# Mutating a minibinder against an Aspergillus NRPS-like enzyme

Target, an NRPS-like enzyme from Aspergillus (possibly a single domain): MEFTMVCYTMMERVLEQHAQEHPGAMAVLDGPQALTYGQLLARATCLADSLQLKDKVEAEEPVGILLNPGLGQVVAQVAVRLVGATCVPLEPNQPPKRIYELFRDVAIRRVIIEDLCTNRYEGFDLYPMEHLEPALFRHDGHLVTQKDCP

Starting minibinder: HHLRYFFPDDDEEVRIYFFLFFLFLLLPSLFSSPREQVRFLRAQQNGGVRFDADAARYDEPSGRYSIPFTVDDDRYLATFDEGEGDARIERID

The predicted pose of the binder on its target:
């Protein structure tokens, strides 16, 4: 049976089941930092709940994800999938005009973004990752909360 | 950054699901240029990225997973080596 990438929803259920049955199993490694399936699901669920507190997220709504590669980016993508939305990930290290053009073309309304970049992207509902899931922004093995913008 | 994903030590069917799950998180980054990545993301939003989950394959000697997919009219093969974290795509027509 052929699927579109947007319509393939069974994967989230398999992730949820595995994380419940084997929460200590390794899921993703980023240098010295790692998440188990239990940690991945717990953090993604927390982020997903935070996204929905402000406004209702519509089914298959495209959500921009403007984060550097790393565990936080993975958690954000899983969270967007858990709320039933569609991930539109783009690396922040490119011309802002290109980012604006894509986000307008696909009708992005909300963007998960690094807190340091929030003053560059007017016209979107911005969700600084550090405020949604502060522990995942750091990869050094210590939990740090950052609430200041540059 | 080099993210490495670990699939469950489980039946091949379950591992194929996790292969697809993590592949689709990675897929936009596997295109070689920002222009191609934007084209992919735009096609994704318009239902232009298609695959057949039953076409996914695991090659036991190499430890590699693969699946053909299309972006609009263009055909690609995605491959992923769980052990090495090597994921790549290639155009196949």
């Amino acid at each position: 049976m052929e699927f579109t990438m947007v319509c393939y929803t069974m994967m989230e259920r398999v992730l949820e089941q595995h994380a419940q049955e084997h929460p200590g199993a390794m899921a993703v490694l980023d240098g010295p930092q790692a998440l188990t399936y239990g940690q991945l699901l717990a953090r993604a669920t927390c982020l997903a709940d935070s996204l929905q507190l402000k406004d209702k997220v519509e089914a298959e709504e495209p959500v921009g994800i403007l984060l550097n590669p790393g565990l936080g980016q993975v958690v954000a993508q899983v969270a967007v999938r858990l709320v039933g939305a569609t991930c539109v990930p783009l690396e922040p290290n490119q011309p802002p005009k290109r980012i604006y053009e894509l986000f307008r073309d696909v009708a992005i309304r909300r963007v998960i973004i690094e807190d340091l970049c929030t003053n560059r992207y007017e016209g979107f509902d911005l969700y600084p990752m550090e405020h949604l899931e502060p522990a995942l922004f750091r990869h050094d093995g210590h939990l740090v909360t950052q609430k200041d913008c540059p | 950054h080099h993210l490495r994903y670990f699939f469950p030590d489980d039946d091949e069917e379950v591992r194929i699901y996790f292969f697809l799950f993590f592949l689709f998180l990675l897929l936009p980054s596997l295109f070689s240029s920002p222009r191609e990545q934007v084209r992919f993301l735009r096609a994704q939003q318009n239902g232009g990225v298609r695959f057949d989950a039953d076409a996914a394959r695991y090659d036991e000697p190499s430890g590699r997973y693969s699946i053909p997919f299309t972006v609009d009219d263009d055909r690609y093969l995605a491959t992923f080596d769980e052990g090495e974290g090597d994921a790549r795509i290639e155009r196949i027509d």

All structures and binding outcomes described here were computed rather than measured.

## Step 1: R50→Q + F51→V

The binder bearing R50→Q + F51→V was predicted to hold the target less well than the starting design. In the binder's second strand, R50 had rested against target E2 and T4, whereas glutamine only grazed target M1. V51 still touched target F3 but lost T4 and the backbone hydrogen bond to F3, suggesting a loosened strand pairing.

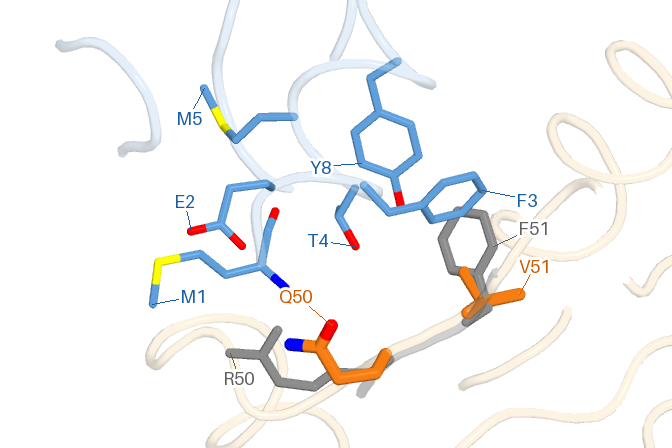
R50→Q + F51→V near target F3 and T4, with old side chains in gray, new ones in orange and target residues in blue. The close-ups each come from a single predicted structure, whose polar contacts are dashed; a bond that most other predictions lack is treated as absent in the text.

## Step 2: Q45→W + A53→L

Variant Q45→W + A53→L behaved as a compromised binder in the prediction. In the binder's second helix, tryptophan gave up the glutamine's contact with target V106 for E60, E61 and P62, while the loop residue L53 reached target F3 and C7. Binder F24 and F40 both lost target M5, so the added bulk may have disturbed the surrounding fit.

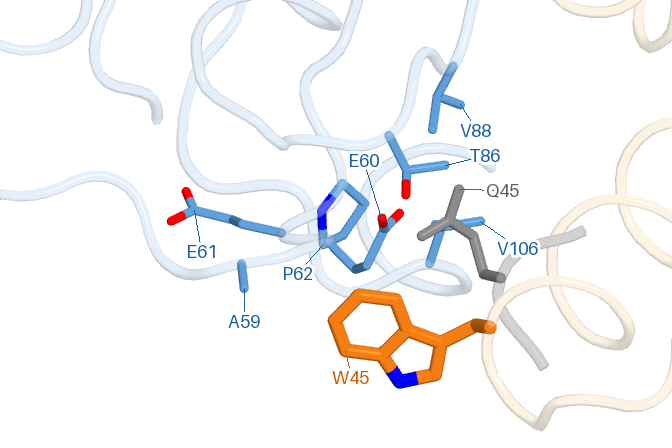
Q45→W beside target E60, E61, P62 and V106.

## Step 3: L41→F + F51→Y

With L41→F + F51→Y, the modelled association weakened. F41, in the second helix, retained target V88 and P89 but lost L102. Y51 kept only its packing against target F3, and the backbone hydrogen bonds of binder positions 49 and 51 disappeared. As in step 1, impaired strand pairing was a plausible cause.

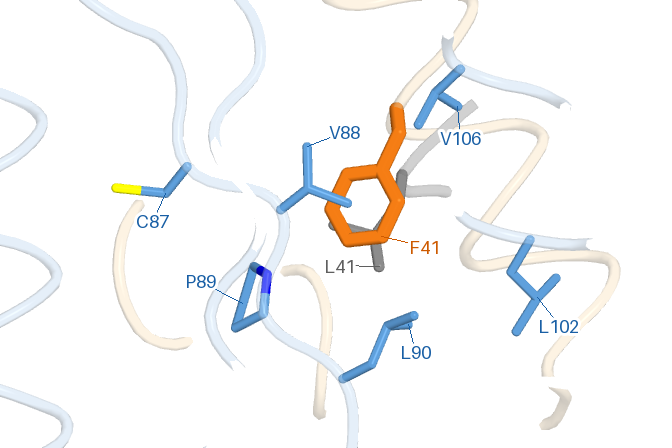
L41→F among target V88, P89 and L102.

## Step 4: Q44→K + D52→N

For Q44→K + D52→N, the computed verdict was neutral, and the starting design was kept. Lysine, also a hydrogen-bond donor, preserved the second helix's bond to the backbone of target C87 while exchanging target M5 for T86. In a binder loop, N52 touched target M1 without the aspartate's hydrogen bond.

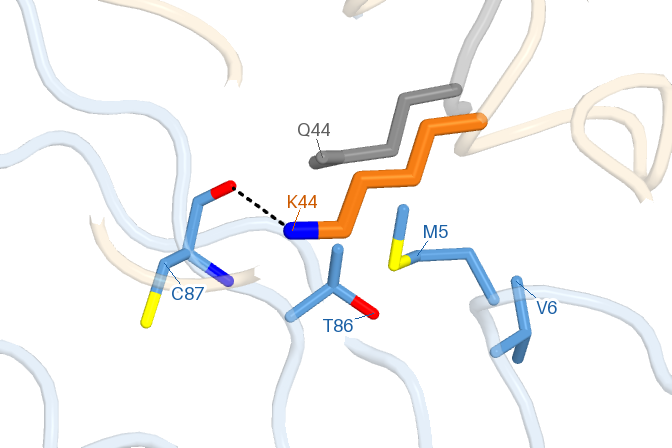
Q44→K near target M5, T86 and C87.

## Step 5: L20→K + Q45→K

Adding L20→K + Q45→K made predicted binding far weaker. L20, in the first helix, had brushed target M11, but lysine found no stable partner; K45 scarcely reached target V106. Charges near these nonpolar residues may have been costly, although the small direct losses hardly explained so large a decline.

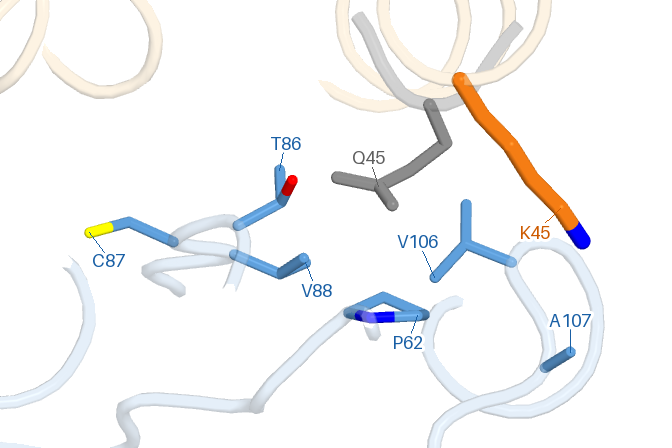
Q45→K near target P62, T86 and V106.

## Step 6: F7→W + F24→Y

The binder carrying F7→W + F24→Y was expected to bind less well than the starting design. Loop position 7 only skimmed target Y37 with either ring. In the first helix, F24 had lain against target M5 and M11, whereas tyrosine met target Y8 instead. Binder F22 also lost target Y37, so the rearrangement extended beyond the mutated sites.

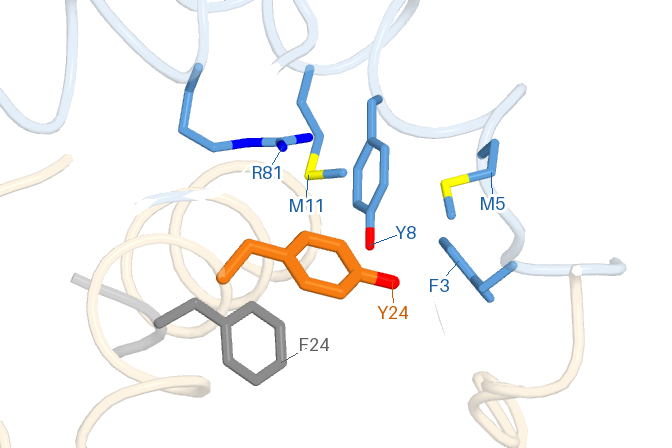
F24→Y near target M5, Y8 and M11.

## Step 7: F6→V + F18→M

Variant F6→V + F18→M was predicted to be roughly equivalent to the starting design and was not retained. In the first strand, V6 preserved every contact, including backbone hydrogen bonds to target A27 and Y37, which require no particular side chain. In the first helix, M18 kept target V14, L15 and Y37 but lost H18, which binder V14 now touched, perhaps in compensation.

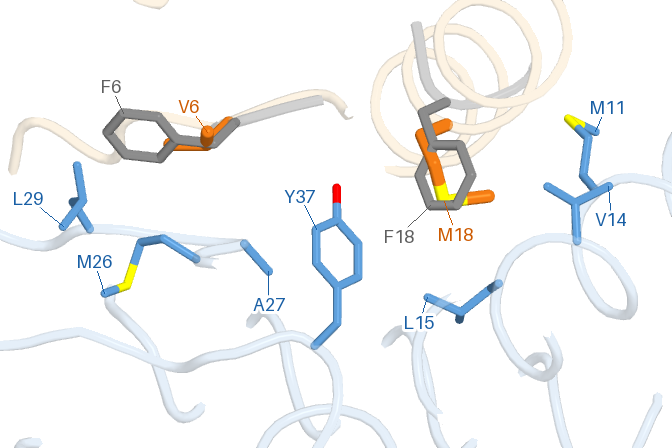
F6→V + F18→M with target V14, L15, A27, L29 and Y37.

## Step 8: F24→Y + Q45→Y

When F24→Y + Q45→Y was applied, computed binding weakened. Y24 again traded the two target methionines for Y8, and Y45 left target V106 for P62. Both shifts echoed earlier unfavorable steps, but their separate costs could not be resolved.

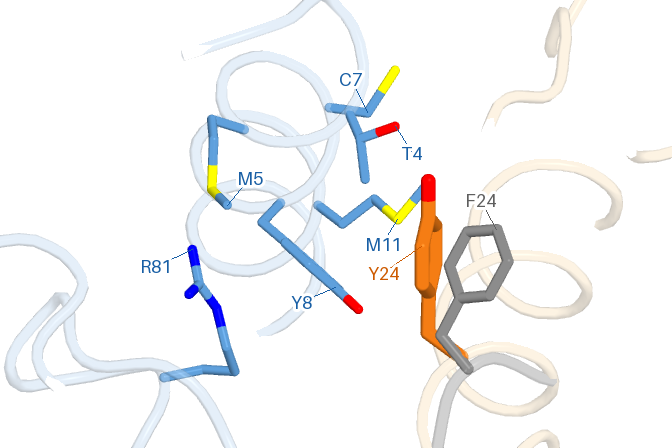
F24→Y with target M5, Y8, M11 and R81.

## Step 9: Q45→R + G48→R

For Q45→R + G48→R, the predicted verdict was unfavorable. R45 moved from target V106 to P62, and loop position 48 remained without a lasting partner. Every replacement of Q45 so far had loosened its V106 contact, hinting that longer or bulkier side chains fitted poorly, though each came with a second mutation.

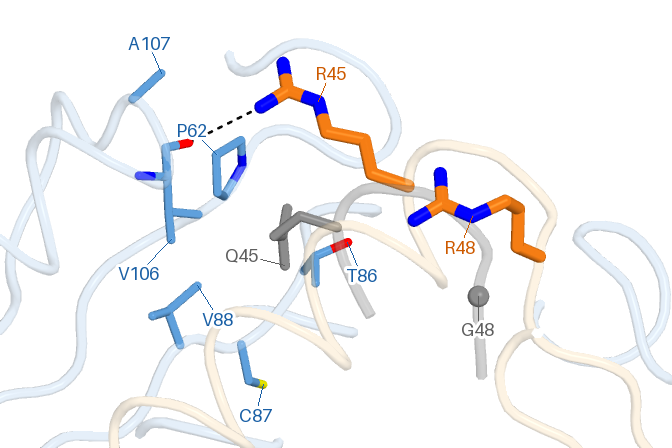
Q45→R + G48→R near target P62 and V106.

## Step 10: R4→E + P8→E

Introducing R4→E + P8→E made modelled binding much weaker. In the first strand, E4 kept the backbone hydrogen bond to target L29 and added packing there. In the following loop, glutamate largely lost the proline's contact with target H18. Added negative charge or the loss of proline's rigidity might have been responsible.

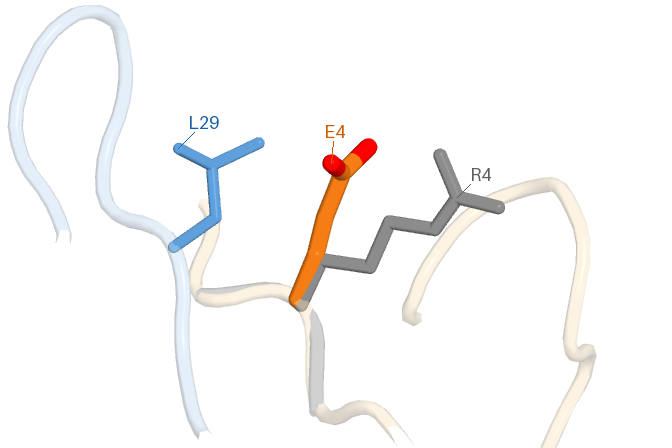
R4→E beside target L29.

## Step 11: F21→L + F40→G

The binder bearing F21→L + F40→G was predicted to bind far worse than the starting design. From the first helix, F21 had reached target M11, L15, V78 and R81; leucine met only M11 and V14. Glycine removed the second helix's F40 contact with target M5, and binder V49 lost M5 too. Reduced hydrophobic burial probably contributed, as might glycine's tendency to destabilize helices.

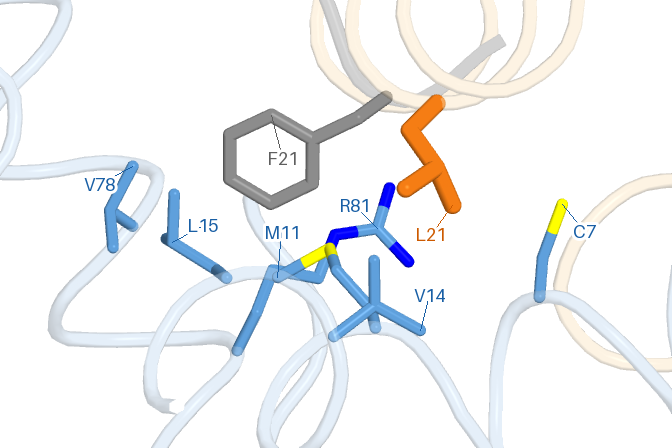
F21→L among target M11, V14, L15, V78 and R81.

## Step 12: L3→V + P28→F

Variant L3→V + P28→F behaved as an improved binder in the prediction and became the best design so far. In the N-terminal loop, V3 retained target V28, D30 and G70 and added L71. At the end of the first helix, F28 covered target V88 as well as P89. Both extended nonpolar contact, and either could have supplied the gain. The backbone of binder H2 also formed a hydrogen bond with target D30.

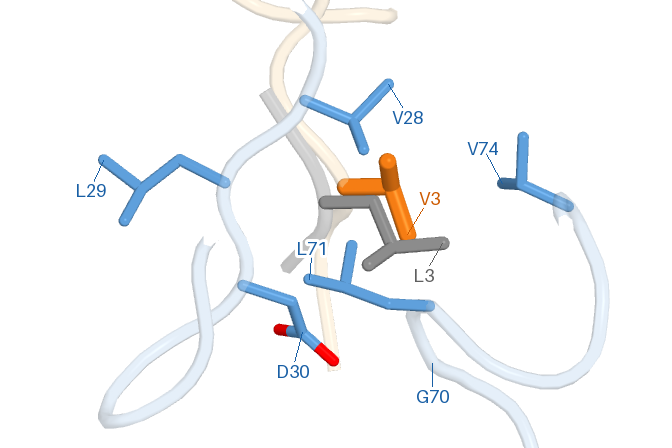
L3→V among target V28, D30, G70 and L71.

## Step 13: P8→A + F24→L

With P8→A + F24→L added to that design, predicted binding weakened sharply. A8 still touched target H18. L24 kept target Y8 and M11 and gained a backbone hydrogen bond to R81, but lost F3 and M5. This second large decline on replacing P8 suggested that proline's backbone constraint mattered, without isolating it.

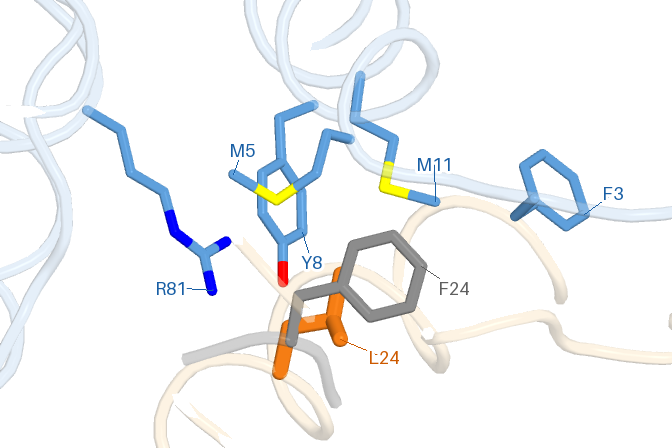
F24→L near target F3, M5, Y8, M11 and R81.

## Step 14: F18→L + F24→N

For F18→L + F24→N, the computed verdict was favorable, and this variant became the best design so far. L18 kept all the phenylalanine's partners: target V14, L15, H18 and Y37. N24 made no persistent contact, so lost packing at that position could not by itself explain the earlier declines. Binder V3, Y17 and F21 gained target V74, V14 and R81, respectively; the smaller side chains may have let the binder settle more closely.

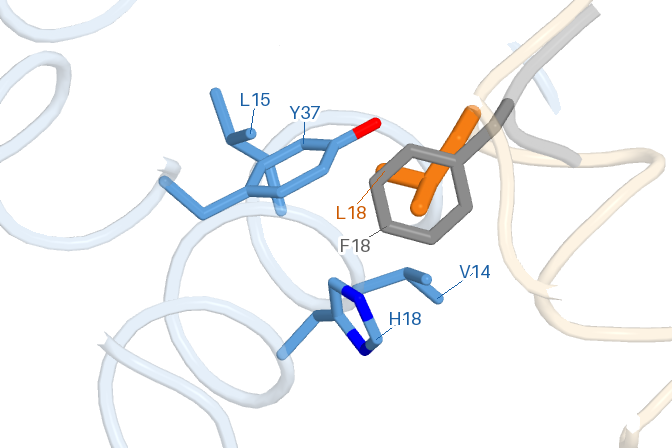
F18→L among target V14, L15, H18 and Y37.

## Step 15: F6→V + F31→L

Adding F6→V + F31→L made expected binding weaker than in the best design so far. V6 again preserved its strand contacts with target M26, A27 and L29, and loop position 31 engaged the target with neither side chain. The contacts did not explain the decline.

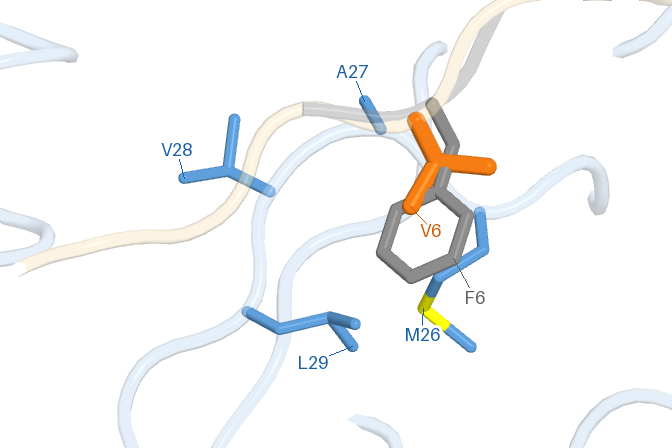
F6→V beside target M26, A27 and L29.

## Step 16: Y5→F + D54→N

The binder carrying Y5→F + D54→N was predicted to bind about as well as the best design so far, which was kept. In the first strand, F5 retained target V28 and added V74, suggesting that the tyrosine hydroxyl was dispensable on this nonpolar patch. Loop position 54 had no stable target partner before or after.

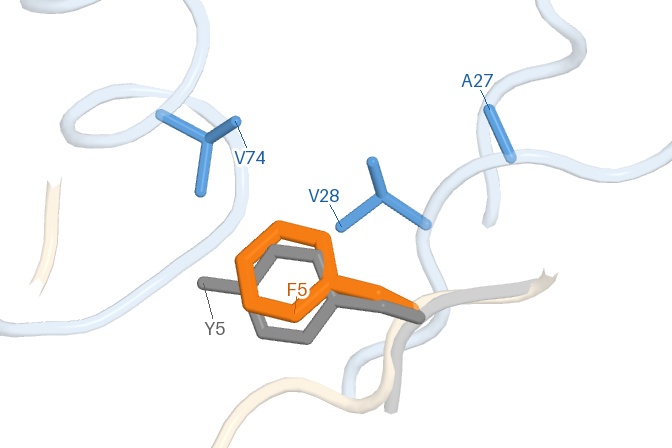
Y5→F near target V28 and V74.

## Step 17: H2→I + L25→W

Variant H2→I + L25→W behaved as a severely compromised binder in the prediction. Loop position 2 remained only lightly in touch with target L29 and D30. In the first helix, W25 kept target Q77 and R81 and added C87, but binder F22 shifted from target Y37 to V74, and binder V3 lost V74. The large indole may have displaced its neighbors.

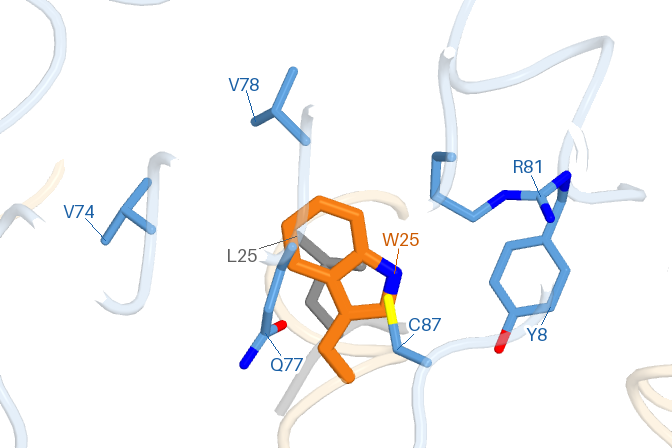
L25→W among target Q77, R81 and C87.

## The resulting design

The best design overall came from step 14 and carried L3→V + F18→L + F24→N + P28→F. Its interface was modelled with confidence, and it was predicted to bind better than the starting design.

Final minibinder: HHVRYFFPDDDEEVRIYLFLFFLNLLLFSLFSSPREQVRFLRAQQNGGVRFDADAARYDEPSGRYSIPFTVDDDRYLATFDEGEGDARIERID

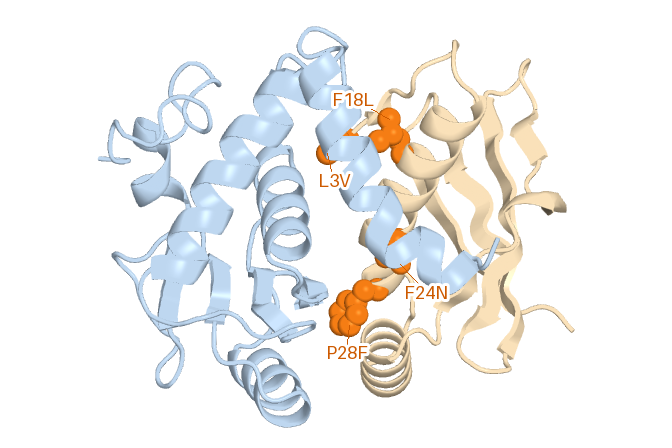
The final complex, with the target in pale blue, the binder in pale orange and the mutated side chains as orange spheres.

## What this target asks of a binder

The predictions favored a largely hydrophobic interface anchored by backbone pairing of binder R4 and F6 with target L29 and A27. Beside that strand, they favored a compact valine at binder position 3 and accepted either tyrosine or phenylalanine at 5. Along the first helix, they favored leucine at 18 against target V14, L15 and Y37, phenylalanine at 21 between target M11, L15 and V78, leucine at 25 against target Q77 and R81, and phenylalanine at 28 over target V88 and P89. Position 24 did best as a small polar residue. In the second helix, binder L41 and Q45 were best retained.

Predicted binding fell in variants that replaced binder P8 or F51, put charged or aromatic residues at 45, introduced lysine at 20, shrank 21 and 40, or enlarged 25. Because mutations were always tried in pairs, these preferences remained inferences about the individual positions.